# Fitting a helical minibinder to a Lentzea DUF3558 protein

How can a helix cover exposed aromatic rings while also satisfying the acidic and basic side chains around them? That is the problem posed by this site on a DUF3558 domain-containing protein from Lentzea. Every structure and outcome here is computed, and none comes from a binding measurement.

Target sequence: MNRPKAVDLKTLDPCTLVTPEVKTALGVRLATPGTPDPEYGAGSKACGNNYEDRTYSSAIHTLLNGGVDRLKRTVGEAELTPLQVAGYPAYLDQRETKNIGPACDIYIDAHDGQLLLVSAFAFAEPKATADGACAQATKLANAVGPVLATK

Starting 64-residue minibinder: NEEDEEEEEKLLVLLSILAPLIRKYYRKMDEDPDNEEFREKYERLLVRFKMIFRIYETIRRRRR

Modelled complex:
């Protein structure tokens, strides 16, 4: 309950968080709706993002199928790195996944039972690293977090 | 060549949507190996990802 403002994500389009100001600040070229996983719950939405710098790409998902307690149970508390994003409690998961290049997930505690997932990835980029993916995810999270607080 | 750049960007967006889903089901499959539904979802997502990635890589190589 340490949120600046609890934000109900049930109808939120995460692409609306990628405002013209965010696009300019981070060099985002496209922010486009995508098909979310039905397991994330009815009303879940996804936004895929790419950048002028093609090293990393990112996505934002609204997760409506459980909050921080569910996240800690399913991912495991030891695998999560706690941080703050625009005053929201957040959790970073940098674990490697077979067949996917460097990646990083940041879960933002937006509301009871709901998370905003901000992820970044690299696809066949030799200079990309997991730390770089986390830096990109963190930049996006910090840019959209203040926008989230206005919803 | 502008059409190739635009297509490359659209493919990156599709890969970006798929990647966290693949990560999710990979972990679920690893944690519950007896659940064939998780393995099946992981494999389907990965096939789709690899198909999109192959097209993306072909376009990127042409532009270099």
């Amino acid at each position: 309950m340490n949120r600046p403002k609890a934000v109900d994500l049930k109808t939120l389009d995460p692409c609306t968080l990628v405002t013209p100001e965010v696009k300019t600040a981070l060099g985002v070229r496209l922010a486009t709706p995508g098909t979310p996983d039905p397991e994330y719950g009815a009303g879940s939405k996804a936004c895929g993002n790419n950048y002028e710098d093609r090293t990393y790409s990112s996505a934002i998902h609204t997760l409506l199928n459980g909050g921080v307690d569910r996240l800690k149970r399913t991912v495991g508390e030891a695998e999560l790195t706690p941080l703050q994003v625009a005053g929201y409690p957040a959790y970073l998961d940098q674990r490697e996944t077979k067949n996917i290049g460097p990646a990083c997930d940041i879960y933002i505690d937006a509301h009871d039972g709901q998370l905003l997932l901000v992820s970044a990835f690299a696809f066949a980029e030799p200079k990309a690293t997991a730390d770089g993916a986390c830096a990109q995810a963190t930049k996006l999270a910090n840019a959209v977090g203040p926008v989230l607080a206005t919803k | 060549n502008e059409e190739d750049e635009e297509e490359e960007e659209k493919l990156l967006v599709l890969l970006s949507i798929l990647a966290p889903l693949i990560r999710k089901y990979y972990r679920k499959m690893d944690e519950d190996p007896d659940n064939e539904e998780f393995r099946e979802k992981y494999e389907r997502l990965l096939v789709r990802f690899k198909m999109i990635f192959r097209i993306y890589e072909t376009i990127r190589r042409r532009r270099r």

Each mutant is made from, and compared with, the current lead, the best binder design so far.

## L12T, S16Q and L46G

In binder helix 1, Leu12 touches target Asn50 and Ser16 touches target Phe121; in helix 2, Leu46 meets target Asn99. Is this mutant a better binder than the start?

No, predicted binding is about equal, so the start remains the current lead. Gln16 adds hydrogen bonds, including to target Asn50 and Ser57, while Thr12 makes only glancing contact and Gly46 nothing steady. Gains and losses may cancel.

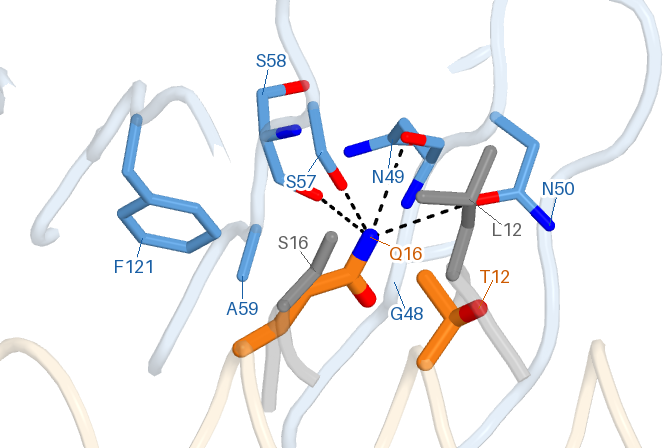
S16Q and L12T near target Asn50, Ser57 and Phe121, with old side chains gray, new ones orange and target residues blue. Here and below, any dashes link polar atoms that lie close in one sampled model; a bond that most other predictions lack is treated as absent in the text.

## L15D, Y26Q and R60Y

Binder Leu15 rests on target Phe123, and Tyr26 on target Thr97 and Lys98; Arg60 bonds to target Ala124 and Glu125. Do these edits improve, impair or maintain binding?

They are predicted to impair it. No reliable bound structure emerges, but placing a carboxylate against an aromatic ring could be costly.

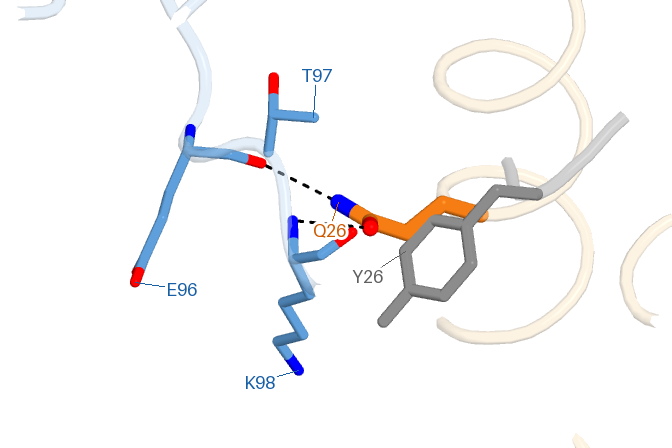
Y26Q beside target Thr97 and Lys98.

## L15I, S16W and I17L

Binder Leu15 and Ser16 touch target Phe123 and Phe121 respectively, while Ile17 lies over target Gly34 and Ala46 through Gly48. How does this mutant stack up against the current lead?

Far behind in predicted binding. Its placement is uncertain, though tryptophan may be too bulky where the helix lies close to the target's sheet.

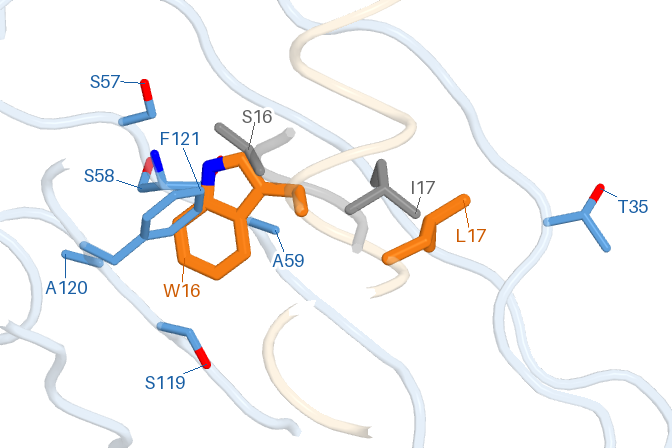
S16W and I17L near target Thr35, Ser57 and Phe121.

## L12M, R23Y and F53L

Binder Arg23 forms a salt bridge with target Asp105 and hydrogen-bonds to target Thr97 and nearby backbone. Leu12 touches target Asn50, and Phe53 target Phe123 and Ala124. Do the mutant and the current lead bind about equally?

No, the mutant is predicted to bind worse. Its contacts are unresolved, but tyrosine probably cannot replace arginine's charged network.

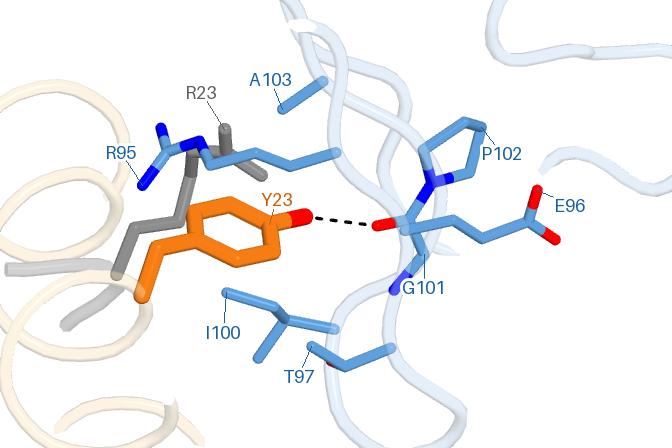
R23Y near target Arg95, Thr97 and Ala103.

## V13L, R27Q and R63W

Binder Val13 sits on target Leu30 and Gly48. Arg27 pairs with target Asp93 and Asp105 beside target Arg95, and Arg63 lies near target Arg54. Do these edits hurt or help binding?

Neither, by prediction. Leu13 shifts to target Thr32, Gln27 hydrogen-bonds to target Arg95, and Trp63 finds no lasting partner. Reduced repulsion may offset the lost salt bridges.

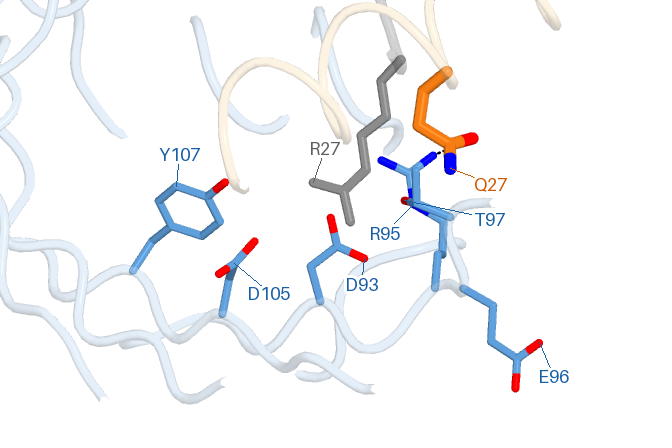
R27Q near target Asp93, Arg95 and Asp105.

## V13S, R23Q and K50A

Binder Val13 touches target Leu30, Arg23 pairs with target Asp105, and Lys50 has no steady partner. What happens to binding strength?

It is predicted to decrease, with no dependable docking. Removing Arg23's charge may contribute, as may losing Val13's nonpolar contact.

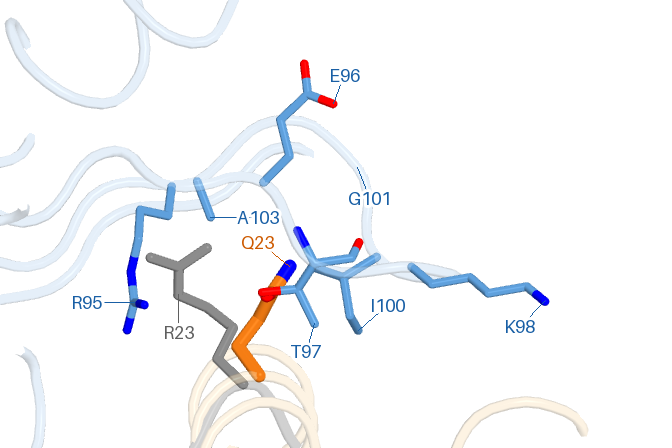
R23Q, overlaid on the earlier design's pose, near target Arg95 and Thr97.

## P20Y

Midway along helix 1, binder Pro20 nestles against target His61 and Phe121. Does tyrosine make a better binder?

No, predicted binding is worse. No trustworthy arrangement is found; the space probably cannot hold a large ring.

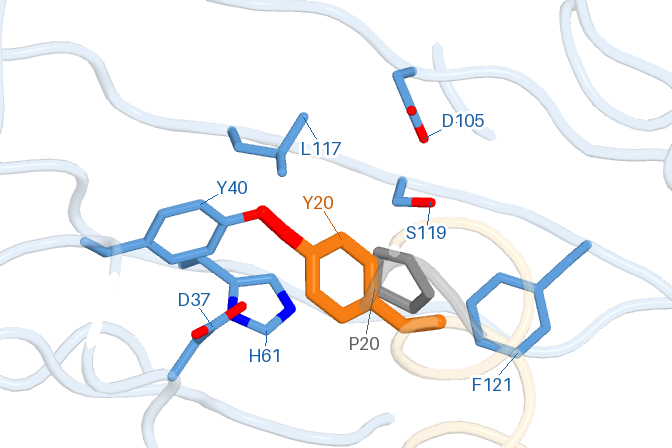
P20Y near target His61, Leu117 and Phe121.

## K24P, R27L and F49M

Binder Lys24 pairs with target Asp37 and Glu39, and Arg27 with target Asp93 and Asp105. Phe49 covers target Ile100 and Phe123. Is binding improved, impaired or maintained?

It is predicted to be greatly impaired. The complex is poorly defined, but proline may distort the helix just as both positions lose their salt bridges.

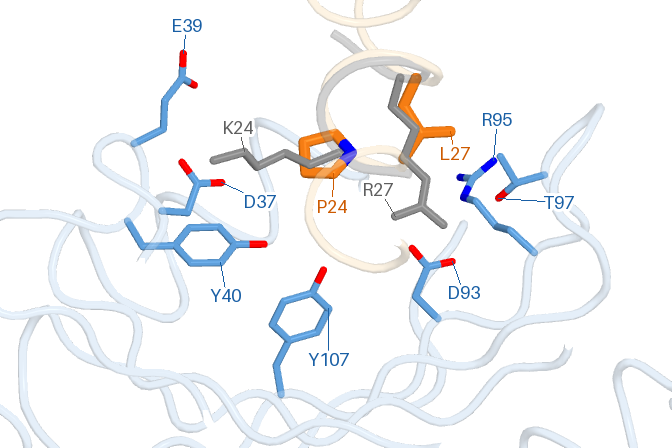
R27L and K24P near target Asp37, Glu39 and Asp93.

## E9D

Early in helix 1, binder Glu9 bridges target Arg29 and Arg54 and makes a backbone hydrogen bond with target Asn50. Where does this mutant stand against the current lead?

Far ahead in predicted binding, and it becomes the current lead. Asp9 keeps both salt bridges, hydrogen-bonds to target Asn50 and settles against target Arg29 and Leu30. The shorter side chain probably seats the same charge more snugly.

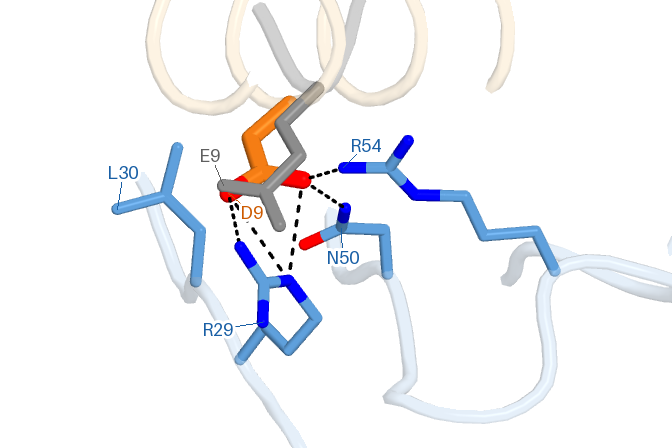
E9D among target Arg29, Leu30, Asn50 and Arg54.

## L15I, P20A and L46K

Binder Leu15 touches target Phe123, Pro20 target His61 and Phe121, and Leu46 target Asn99. Is it true that binding stays about equal?

No, it is predicted to be much worse. With no credible complex to inspect, poorer coverage of the target's aromatic rings is only a possible cause.

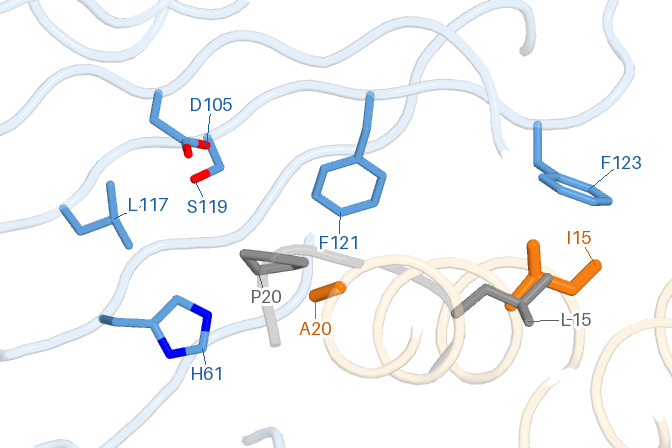
P20A and L15I near target His61, Phe121 and Phe123.

## I17W, R23Q and K24R

Binder Ile17 lies on target Gly34, Cys47 and Gly48. Arg23 pairs with target Asp105, and Lys24 with target Asp37 and Glu39. Do these edits help or hurt?

They sharply hurt predicted binding. The contacts cannot be read, but tryptophan may crowd the target's backbone while glutamine forfeits a salt bridge.

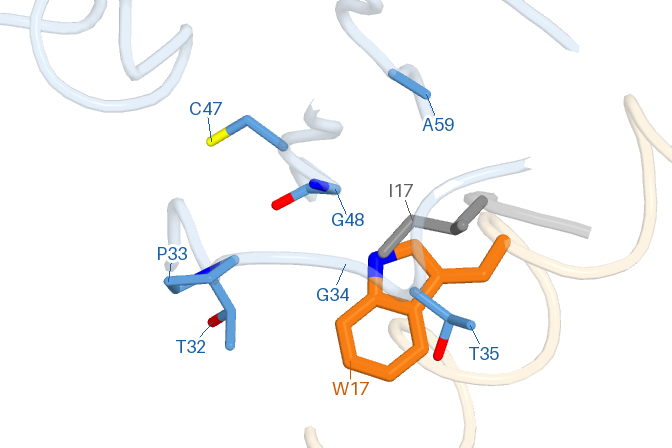
I17W near target Gly34, Cys47 and Gly48.

## P20V, Y25W and E31R

Binder Pro20 meets target His61 and Phe121, Tyr25 hydrogen-bonds to target Asp37, and Glu31 grazes target Thr74 and Arg95. What is the impact on binding strength?

It is predicted to increase, and all three edits carry forward. Val20 retains proline's partners, Trp25 keeps the hydrogen bond and reaches target Glu39, and Arg31 bonds to target Thr74's backbone. Any of them could supply the gain.

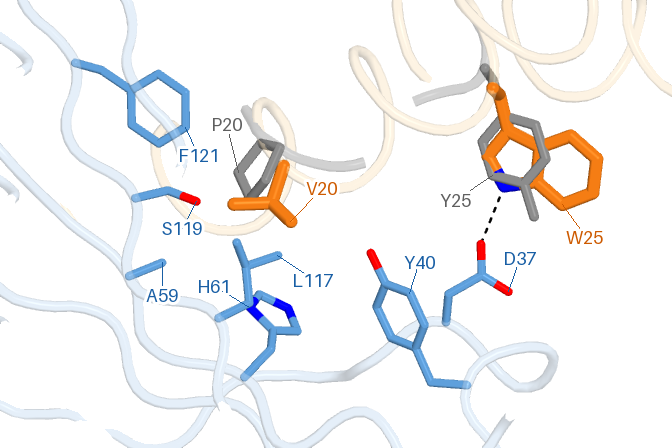
P20V and Y25W near target Asp37, His61 and Phe121.

## L21A, K24R and Y56F

Binder Leu21 touches target Asp37, Lys24 pairs with target Asp37 and Glu39, and Tyr56 brushes target Arg54 and Ala124. Is this mutant a better binder than the current lead?

Yes, it is predicted to bind better and takes over. Ala21 makes a backbone hydrogen bond with target Tyr40, Arg24 trades its salt bridges for a hydrogen bond to target Tyr107, and Phe56 rests on target Ala124. Alanine may let the helix sit closer, though no edit is isolated.

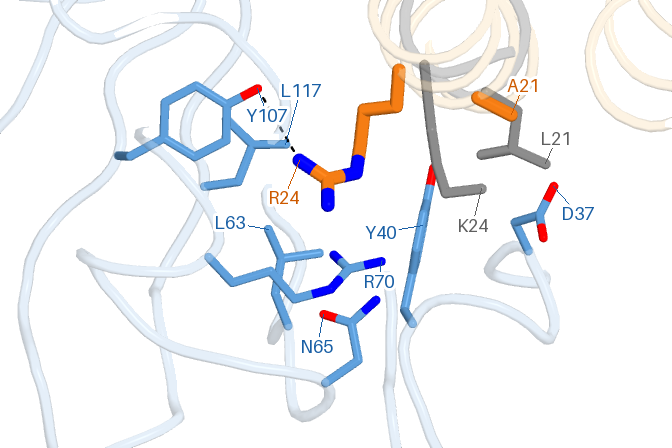
K24R and L21A near target Asp37, Tyr40 and Tyr107.

## R27H

Binder Arg27 pairs with target Asp93 and leans on target Val75 and Arg95. Does histidine improve, impair or maintain binding?

It is expected to maintain it, so Arg27 stays. His27 touches target Arg95 and hydrogen-bonds to target Thr97, perhaps shedding attraction and repulsion together.

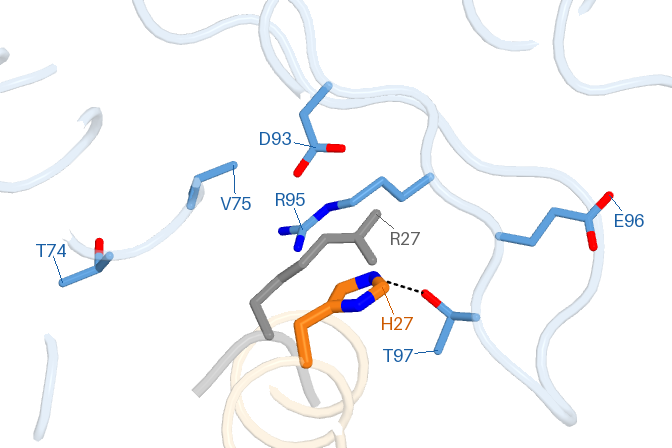
R27H near target Asp93, Arg95 and Thr97.

## R23S, Y26F and K50E

Binder Arg23 pairs with target Asp105 and touches target Ala103 and Phe121. Tyr26 meets target Thr97, and Lys50 target Asn99. How does this mutant compare with the current lead?

It falls behind in predicted binding. Ser23 hydrogen-bonds to target Arg95 and Thr97 but lacks the salt bridge, a likely cost. Phe26 stays on target Thr97, while Glu50 loses steady contact.

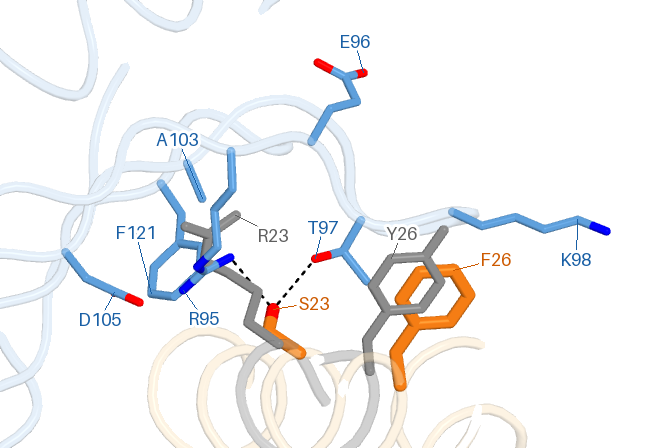
R23S and Y26F near target Thr97, Lys98 and Asp105.

## S16V

Binder Ser16 hydrogen-bonds to target Ser57 and touches target Phe121. Do this mutant and the current lead bind about equally?

Yes, by prediction, and Ser16 is retained. Val16 spreads over target Ser57 through Ala59, Phe121 and Phe123, so added packing may repay the lost hydrogen bond.

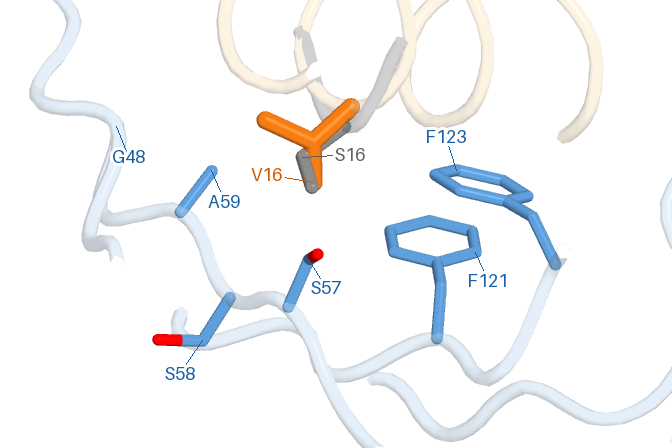
S16V near target Ser57, Phe121 and Phe123.

## L15W, R31Y and F53M

Binder Leu15 rests on target Phe123, which binder Phe53 only skims. Arg31 bonds to target Arg73's backbone and touches target Thr74 and Val75. Do these edits hurt or help?

They hurt predicted binding. Trp15 and Met53 both contact target Phe123, but Tyr31 scarcely reaches the target, and Ala21 loses its bond with target Tyr40. Those losses may outweigh the new packing.

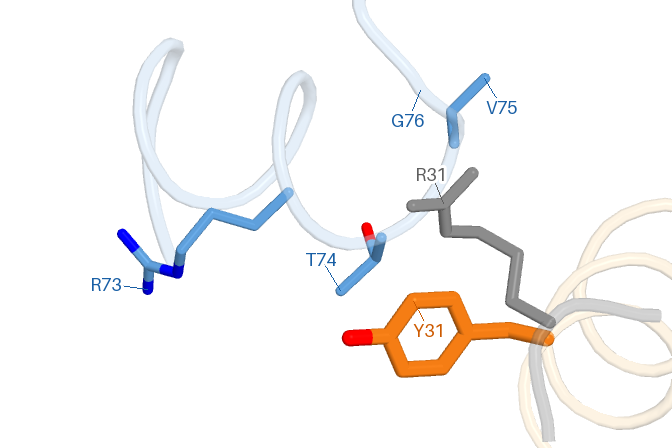
R31Y near target Arg73, Thr74 and Val75.

## What this target wants

The best design carries E9D, P20V, L21A, K24R, Y25W, E31R and Y56F. It is predicted to bind far better than the start, with a confidently modelled interface.

Final sequence: NEEDEEEEDKLLVLLSILAVAIRRWYRKMDRDPDNEEFREKYERLLVRFKMIFRIFETIRRRRR

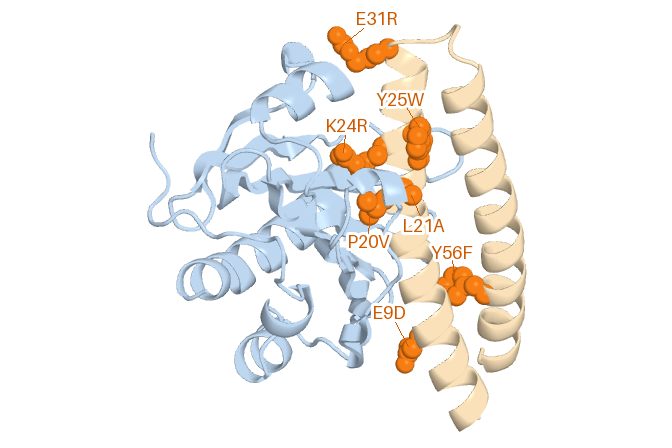
The final complex, with the target pale blue, the binder pale orange and side chains that differ from the start as orange spheres.

The predictions favor an interface carried by binder helix 1. The clearest preference is a short acid, Asp9, between target Arg29 and Arg54. Arg23 facing target Asp105 also appears important: every mutant replacing it fares worse, though always alongside other edits.

Over the target's aromatic patch, the predictions favor moderate nonpolar side chains, with leucine at binder position 15 and valine or proline at 20. Ala21, Arg24, Trp25, Arg31 and Phe56 are favored as parts of combinations. Position 16 accepts serine or valine, and 27 arginine or histidine.

The predictions argue against tyrosine at 20 and, less directly, against tryptophan at 15 through 17, an acid at 15, alanine at 20 and proline at 24.